# Antibody Fv design against monooxygenase YcnE

The target is monooxygenase YcnE from Saezia sanguinis.

Target sequence: MTNQIIIVAALSVKPECKQEVLQFLKGLIEKSREETGNIQYNLHQSTTDANKLTFIEIWESQKAVDTHGQTPHFKAFEAFIKDKVDALSIELMQKII

Starting Fv, numbered sequentially along each chain: VH: QVQLVQSGAEVKKPGASVKVSCKASGYSLLYYALSWVRQAPGQGLEWMGVIDSLGNANYAQKLQGRVTMTTDTSTSTAYMELRSLRSDDTAVYYCARLFFLYFDVWGQGTTVTVSS VL: DIQMTQSPSSLSASVGDRVTITCRASEDIDDYLSWYQQKPGKAPKLLIYAADDLETGVPSRFSGSGSGTDFTLTISSLQPEDFATYYCQQSYSGTTFGQGTKLEIK

All structures here are computed, and every gain, loss or unchanged result is an estimate rather than a measurement.

## Heavy position 31 in CDR-H1

Round 1 makes the mutation heavy Tyr31Trp, and predicted affinity falls steeply. The original tyrosine sits against a largely nonpolar patch of the target, formed by helix residues Val65, His68 and Phe74 and strand residues Ile7, Ile90 and Leu92. The tryptophan variant has no reliable pose, so its contacts are unknown, but its double ring may be too bulky for the site.

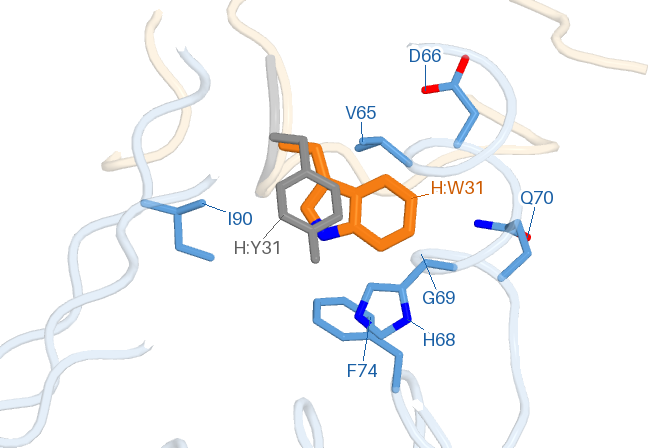
Heavy Tyr31Trp overlaid on the earlier pose near target Val65, His68, Phe74 and Ile90, with the old side chain gray, the new one orange and target residues blue. The close-ups each come from a single predicted structure, whose polar contacts are dashed; a bond that most other predictions lack is treated as absent in the text.

Round 2 tries heavy Tyr31Phe, which is predicted to strengthen binding greatly. The ring keeps target Val65, His68, Phe74, Ile90 and Leu92, gives up Ile7 and now touches Gly69. Tyrosine's hydroxyl shows no hydrogen bond to the target, so removing it probably avoids the cost of burying an unpaired polar group. This variant becomes the current lead.

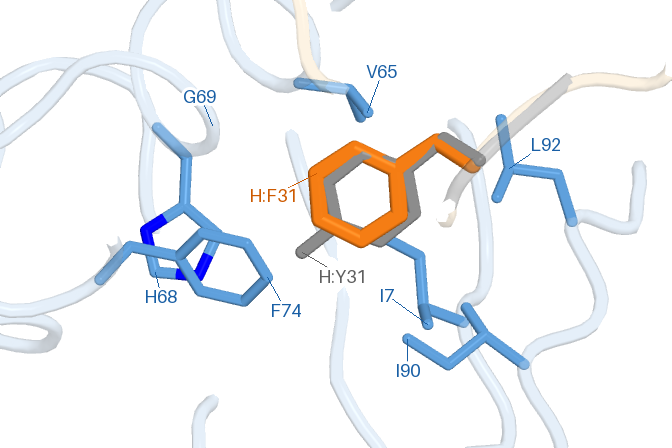
Heavy Tyr31Phe with target Ile7, Val65, His68, Gly69, Phe74, Ile90 and Leu92.

## The heavy loops across the helices and strands

Round 3 pairs heavy Phe99Leu with heavy Phe100Leu in CDR-H3, and the predicted effect is strongly negative. In the current lead, Phe99 rests on target Ile5 and Gln62, while Phe100 covers Ile5, Leu92, Met93 and Gln94. The variant cannot be placed with confidence. Leucine remains nonpolar but lacks a broad, flat face, which may matter at either position or both.

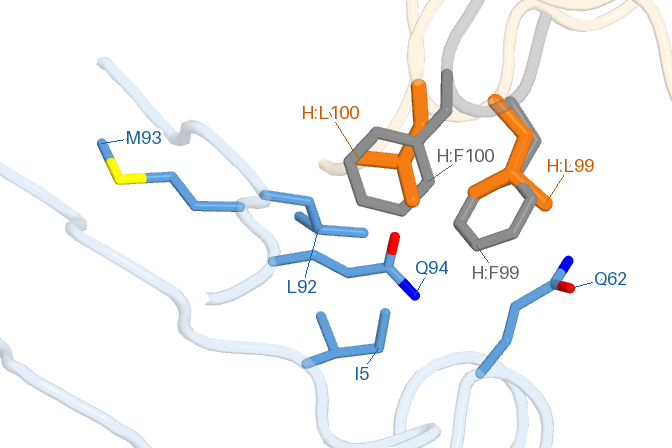
Heavy Phe99Leu and Phe100Leu with target Ile5, Gln62, Leu92, Met93 and Gln94.

In round 4, heavy Ser28Thr leaves predicted affinity about level. Serine lies against target Gly69 and hydrogen-bonds to Glu78. Threonine keeps Gly69 and adds packing against Phe74 but loses the hydrogen bond. The gain and loss plausibly cancel, and the current lead keeps its serine.

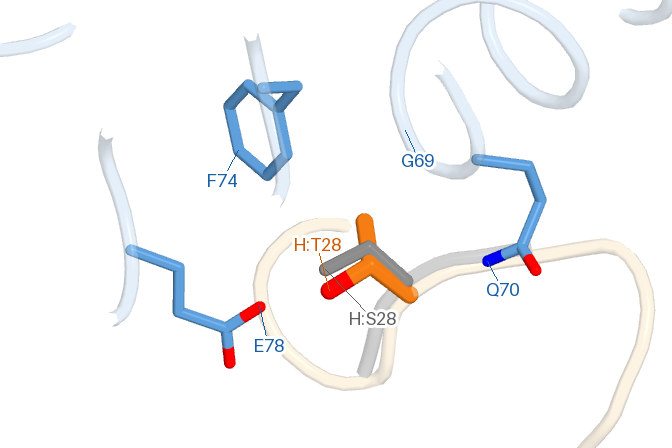
Heavy Ser28Thr with target Gly69, Gln70, Phe74 and Glu78.

Round 5 introduces heavy Tyr27Ser, which is expected to hurt badly. Tyr27 leans on target Asp66 and makes a backbone hydrogen bond to Gln70. Serine could in principle keep a backbone bond, yet no dependable pose emerges. This suggests that the ring matters, either for packing or for holding CDR-H1 in shape.

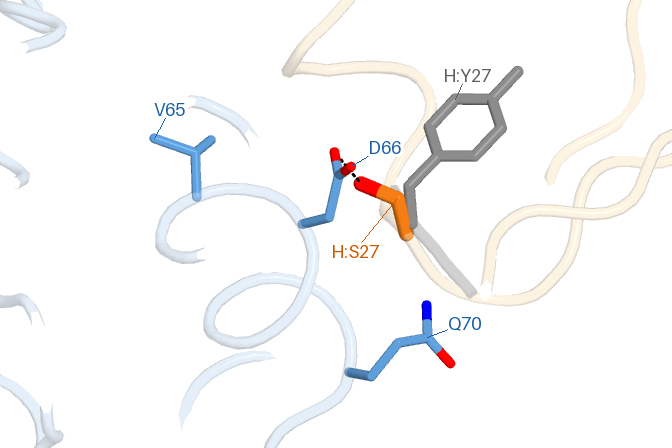
Heavy Tyr27Ser with target Val65, Asp66 and Gln70.

Round 6 combines heavy Leu54Ala and heavy Phe99Lys, and the pair is far inferior by the score. Leu54, in CDR-H2, touches target Ser89, and alanine shortens its reach. Lysine brings a charge where a ring meets the nonpolar target Ile5. That seems the harsher change, but the pose is uncertain and the two effects cannot be separated.

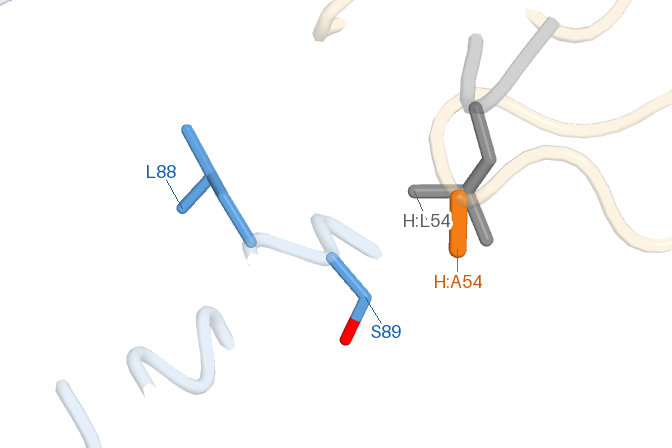
Heavy Leu54Ala with target Leu88 and Ser89.

With heavy Gly26Pro and heavy Phe31Ile in round 7, predicted affinity falls sharply. Gly26 only grazes target Asp66 and Gln70, while Phe31 occupies the nonpolar patch. The model finds no trustworthy arrangement for the variant. Proline restricts the backbone, and isoleucine branches close to it, so either could distort CDR-H1.

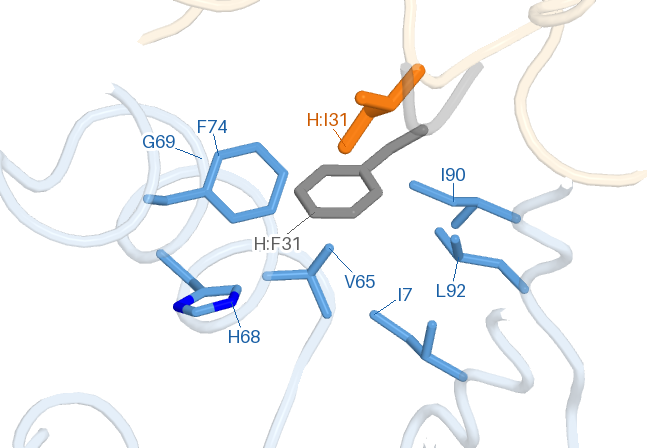
Heavy Phe31Ile overlaid on the earlier pose near target Val65, His68, Phe74, Ile90 and Leu92.

Round 8 tests heavy Phe31Leu alone, and the predicted effect is neutral. Leucine retains only target Phe74 and Ile90 from the ring's contacts. Elsewhere, heavy Ser28 gains contact with target Phe74 and heavy Leu54 with target Leu88, which may compensate. Position 31 apparently needs a nonpolar side chain of suitable shape more than it needs a ring. The current lead stays, with Phe31.

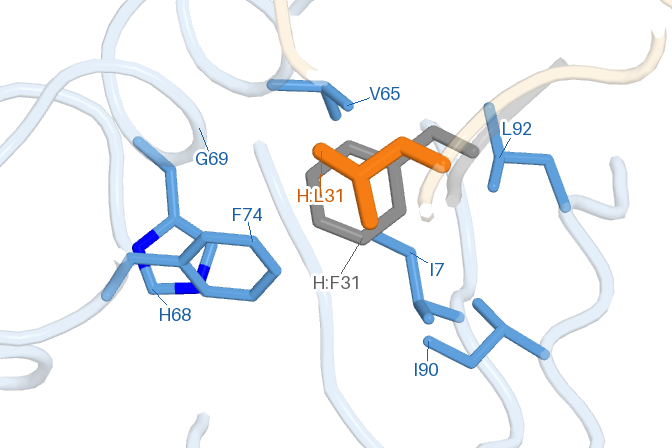
Heavy Phe31Leu with target Val65, His68, Phe74, Ile90 and Leu92.

## CDR-H3 and its neighbours

Round 9 brings heavy Phe99Asn and heavy Phe100Tyr, together predicted to weaken binding severely. Asparagine replaces the ring on target Ile5 and Gln62 with a small amide, and tyrosine adds a hydroxyl to the ring beside Leu92 and Met93. The added polarity may suit this surface poorly, though there is no reliable pose to show it. Tyrosine alone at position 100 is untested.

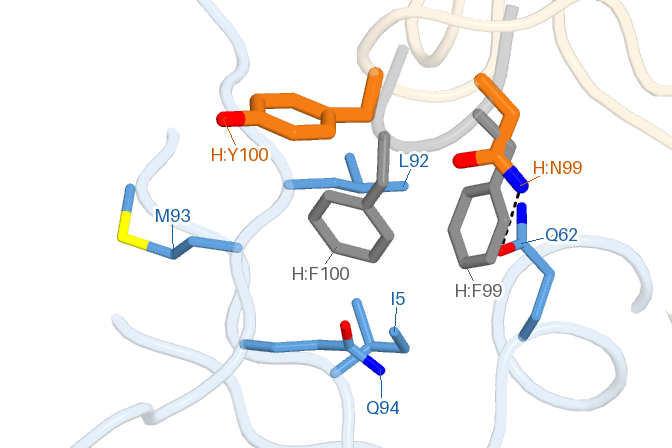
Heavy Phe99Asn and Phe100Tyr with target Ile5, Gln62, Leu92, Met93 and Gln94.

Round 10, with heavy Gly26Leu and heavy Phe99Leu, is also much inferior by the score. Phe100 is intact this time, but the variant still has no convincing placement. Leucine at position 99 may cover target Ile5 and Gln62 less well. Equally, the loop may need glycine's flexibility at position 26, slight as its contact with the target is.

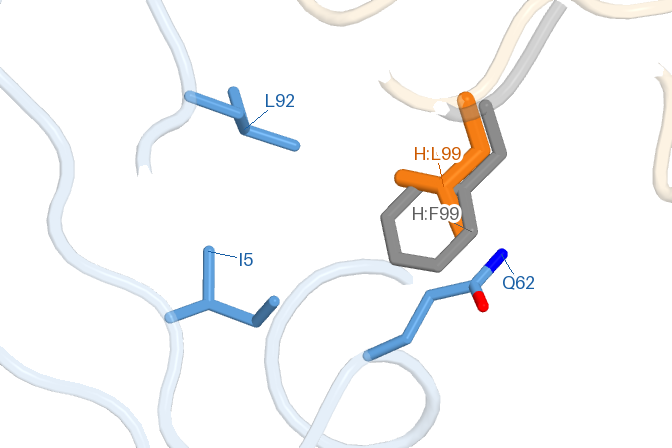
Heavy Phe99Leu with target Ile5, Gln62 and Leu92.

Round 11 joins heavy Leu54Tyr to heavy Asp104Phe, and the predicted effect is heavily negative. Tyrosine keeps the contact with target Ser89 and extends to Ile90. At position 104, aspartate's hydrogen bond to target Gln62 disappears, and phenylalanine finds no stable partner on the target. The lost bond is a plausible cause, although the tyrosine could contribute despite its wider contact.

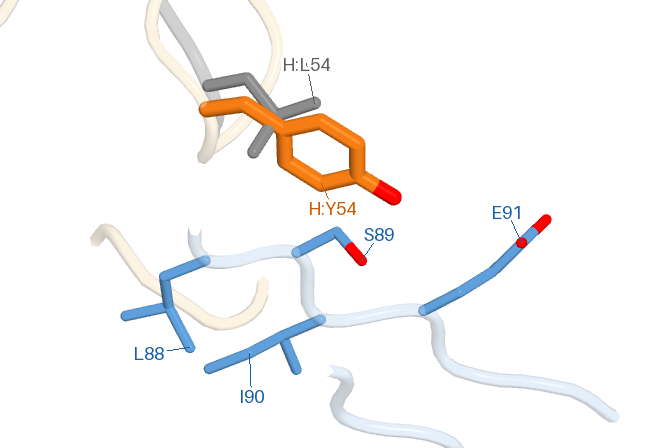
Heavy Leu54Tyr with target Leu88, Ser89, Ile90 and Glu91.

## Around target Asp66 and the adjoining strands

In round 12, heavy Tyr32His makes predicted affinity fall a long way. Tyr32 hydrogen-bonds to target Asp66 and packs against both Asp66 and Leu92. The histidine variant's pose is unresolved. Histidine can donate a hydrogen bond, but it is shorter and more polar, and probably cannot serve the acid and the leucine at once.

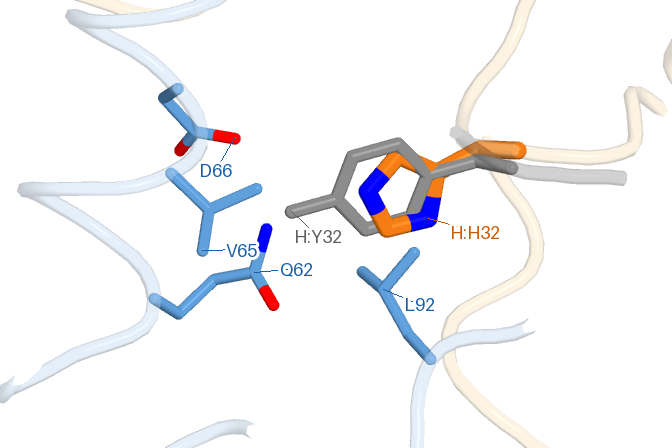
Heavy Tyr32His with target Gln62, Val65, Asp66 and Leu92.

Round 13 makes heavy Arg97Ala and heavy Phe100Ile, a combination expected to hurt greatly. Arg97 forms a salt bridge with target Asp66, which alanine cannot make. Isoleucine removes the ring that spans target Ile5, Leu92, Met93 and Gln94. No credible pose results, and either loss could be responsible.

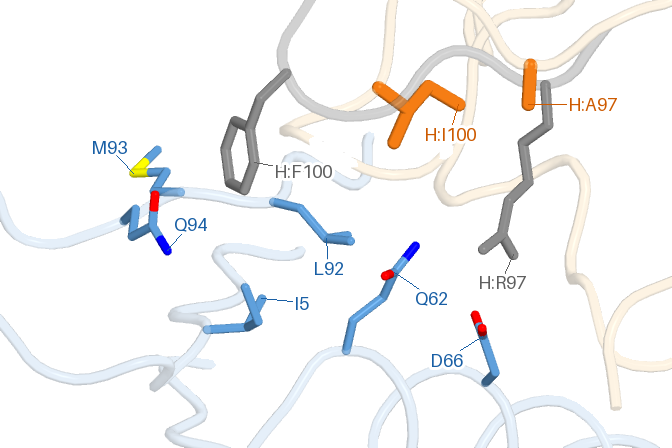
Heavy Arg97Ala and Phe100Ile overlaid on the earlier pose near target Ile5, Asp66, Leu92, Met93 and Gln94.

Round 14 tries heavy Tyr27Gln, and it is predicted to weaken binding considerably. Glutamine is longer than the serine of round 5, but the variant again lacks a dependable pose in place of the tyrosine's contacts with target Asp66 and Gln70. Both results suggest that a polar side chain without a ring is not enough here.

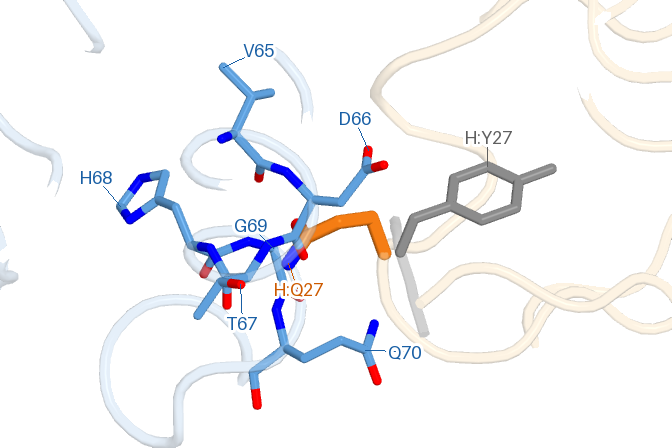
Heavy Tyr27Gln overlaid on the earlier pose near target Val65, Asp66, Gly69 and Gln70.

Round 15 combines heavy Phe99Gln with heavy Phe100Arg, and predicted affinity falls markedly. Gln99 touches and hydrogen-bonds to target Gln62, and Arg100 does the same with target Gln94. However, the phenylalanines' packing against Ile5, Leu92 and Met93 is gone. Hydrogen bonds to glutamines, which water can also satisfy, appear to be a poor exchange for that nonpolar cover.

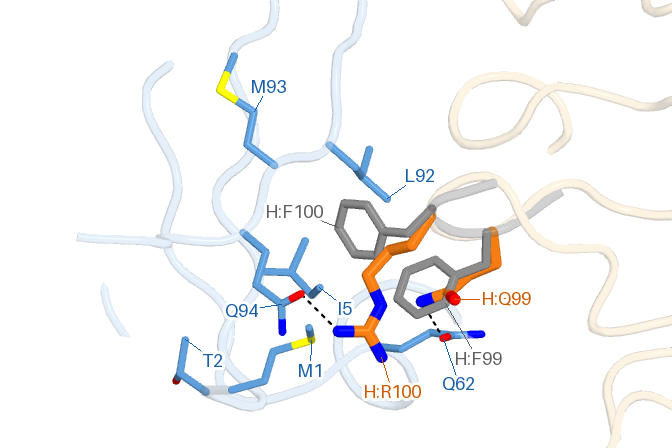
Heavy Phe99Gln and Phe100Arg with target Ile5, Gln62, Leu92, Met93 and Gln94.

Round 16 pairs heavy Leu54Ser with light Asp31Glu, and predicted affinity rises. Where leucine rests on target Ser89, serine instead hydrogen-bonds to the backbone of Leu88. Heavy Ser53 also gains a hydrogen bond to the backbone of target Ile90, and heavy Leu30 now packs against target Leu88. A small hydroxyl side chain may let CDR-H2 settle against the strand. Light position 31 has no persistent target contact before or after, so the serine is the likelier cause, but neither mutation is tested alone. Both enter the current lead.

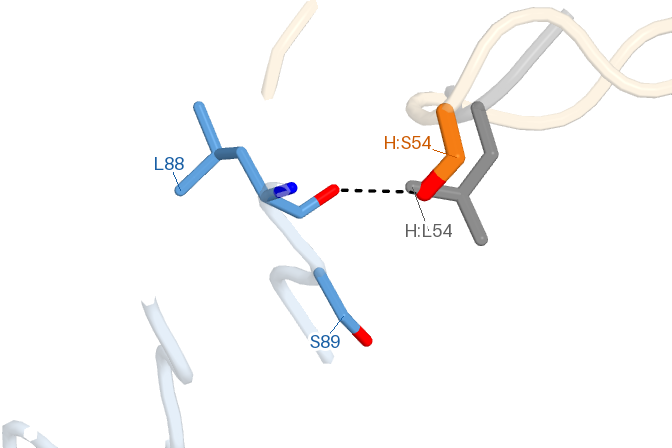
Heavy Leu54Ser with target Leu88 and Ser89.

## The resulting interface

The best design overall is that of round 16, carrying heavy Tyr31Phe, heavy Leu54Ser and light Asp31Glu. It is far superior to the starting design by the score, and its modelled interface is moderately confident.

Final sequence: VH: QVQLVQSGAEVKKPGASVKVSCKASGYSLLFYALSWVRQAPGQGLEWMGVIDSSGNANYAQKLQGRVTMTTDTSTSTAYMELRSLRSDDTAVYYCARLFFLYFDVWGQGTTVTVSS VL: DIQMTQSPSSLSASVGDRVTITCRASEDIDEYLSWYQQKPGKAPKLLIYAADDLETGVPSRFSGSGSGTDFTLTISSLQPEDFATYYCQQSYSGTTFGQGTKLEIK

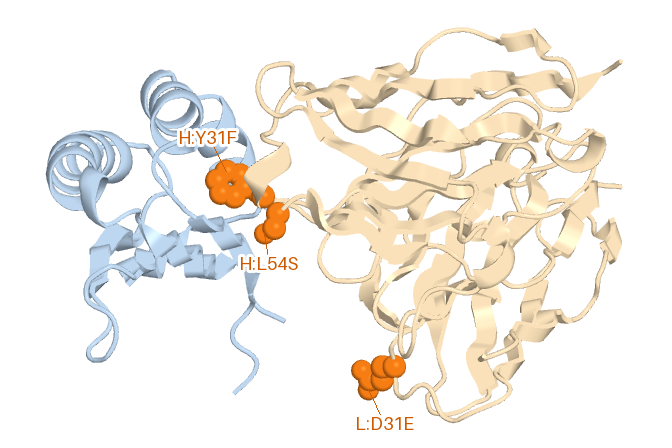
The whole final complex, with the target pale blue, the binder pale orange and the side chains that differ from the start as orange spheres.

## What the target wants from a binder

The heavy chain carries the modelled interface. The predictions favor a medium-sized nonpolar side chain at heavy position 31, against the patch around target Phe74 and Ile90. Phenylalanine and leucine fare about equally, while tyrosine and tryptophan fare much worse. Heavy Leu30 adds nonpolar packing alongside, and heavy position 28 accepts serine or threonine.

Around target Asp66, the predictions favor keeping heavy Tyr27 and Tyr32, each costly to replace on its own. They also favor the heavy Arg97 salt bridge to Asp66, the heavy Asp104 hydrogen bond to Gln62, and heavy Phe99 and Phe100 over the surface from Ile5 to Met93, although these are only tested in paired mutations. Along the target backbone at Leu88 and Ile90, serines at heavy positions 53 and 54 appear well suited.

The changes to avoid are extra bulk or a hydroxyl at heavy position 31, loss of the tyrosine rings at 27 and 32, and trading the CDR-H3 rings for aliphatic, polar or charged side chains. Heavy Gly26 is best left alone, since both variants that replace it are predicted to bind far more weakly, though each carries a second mutation.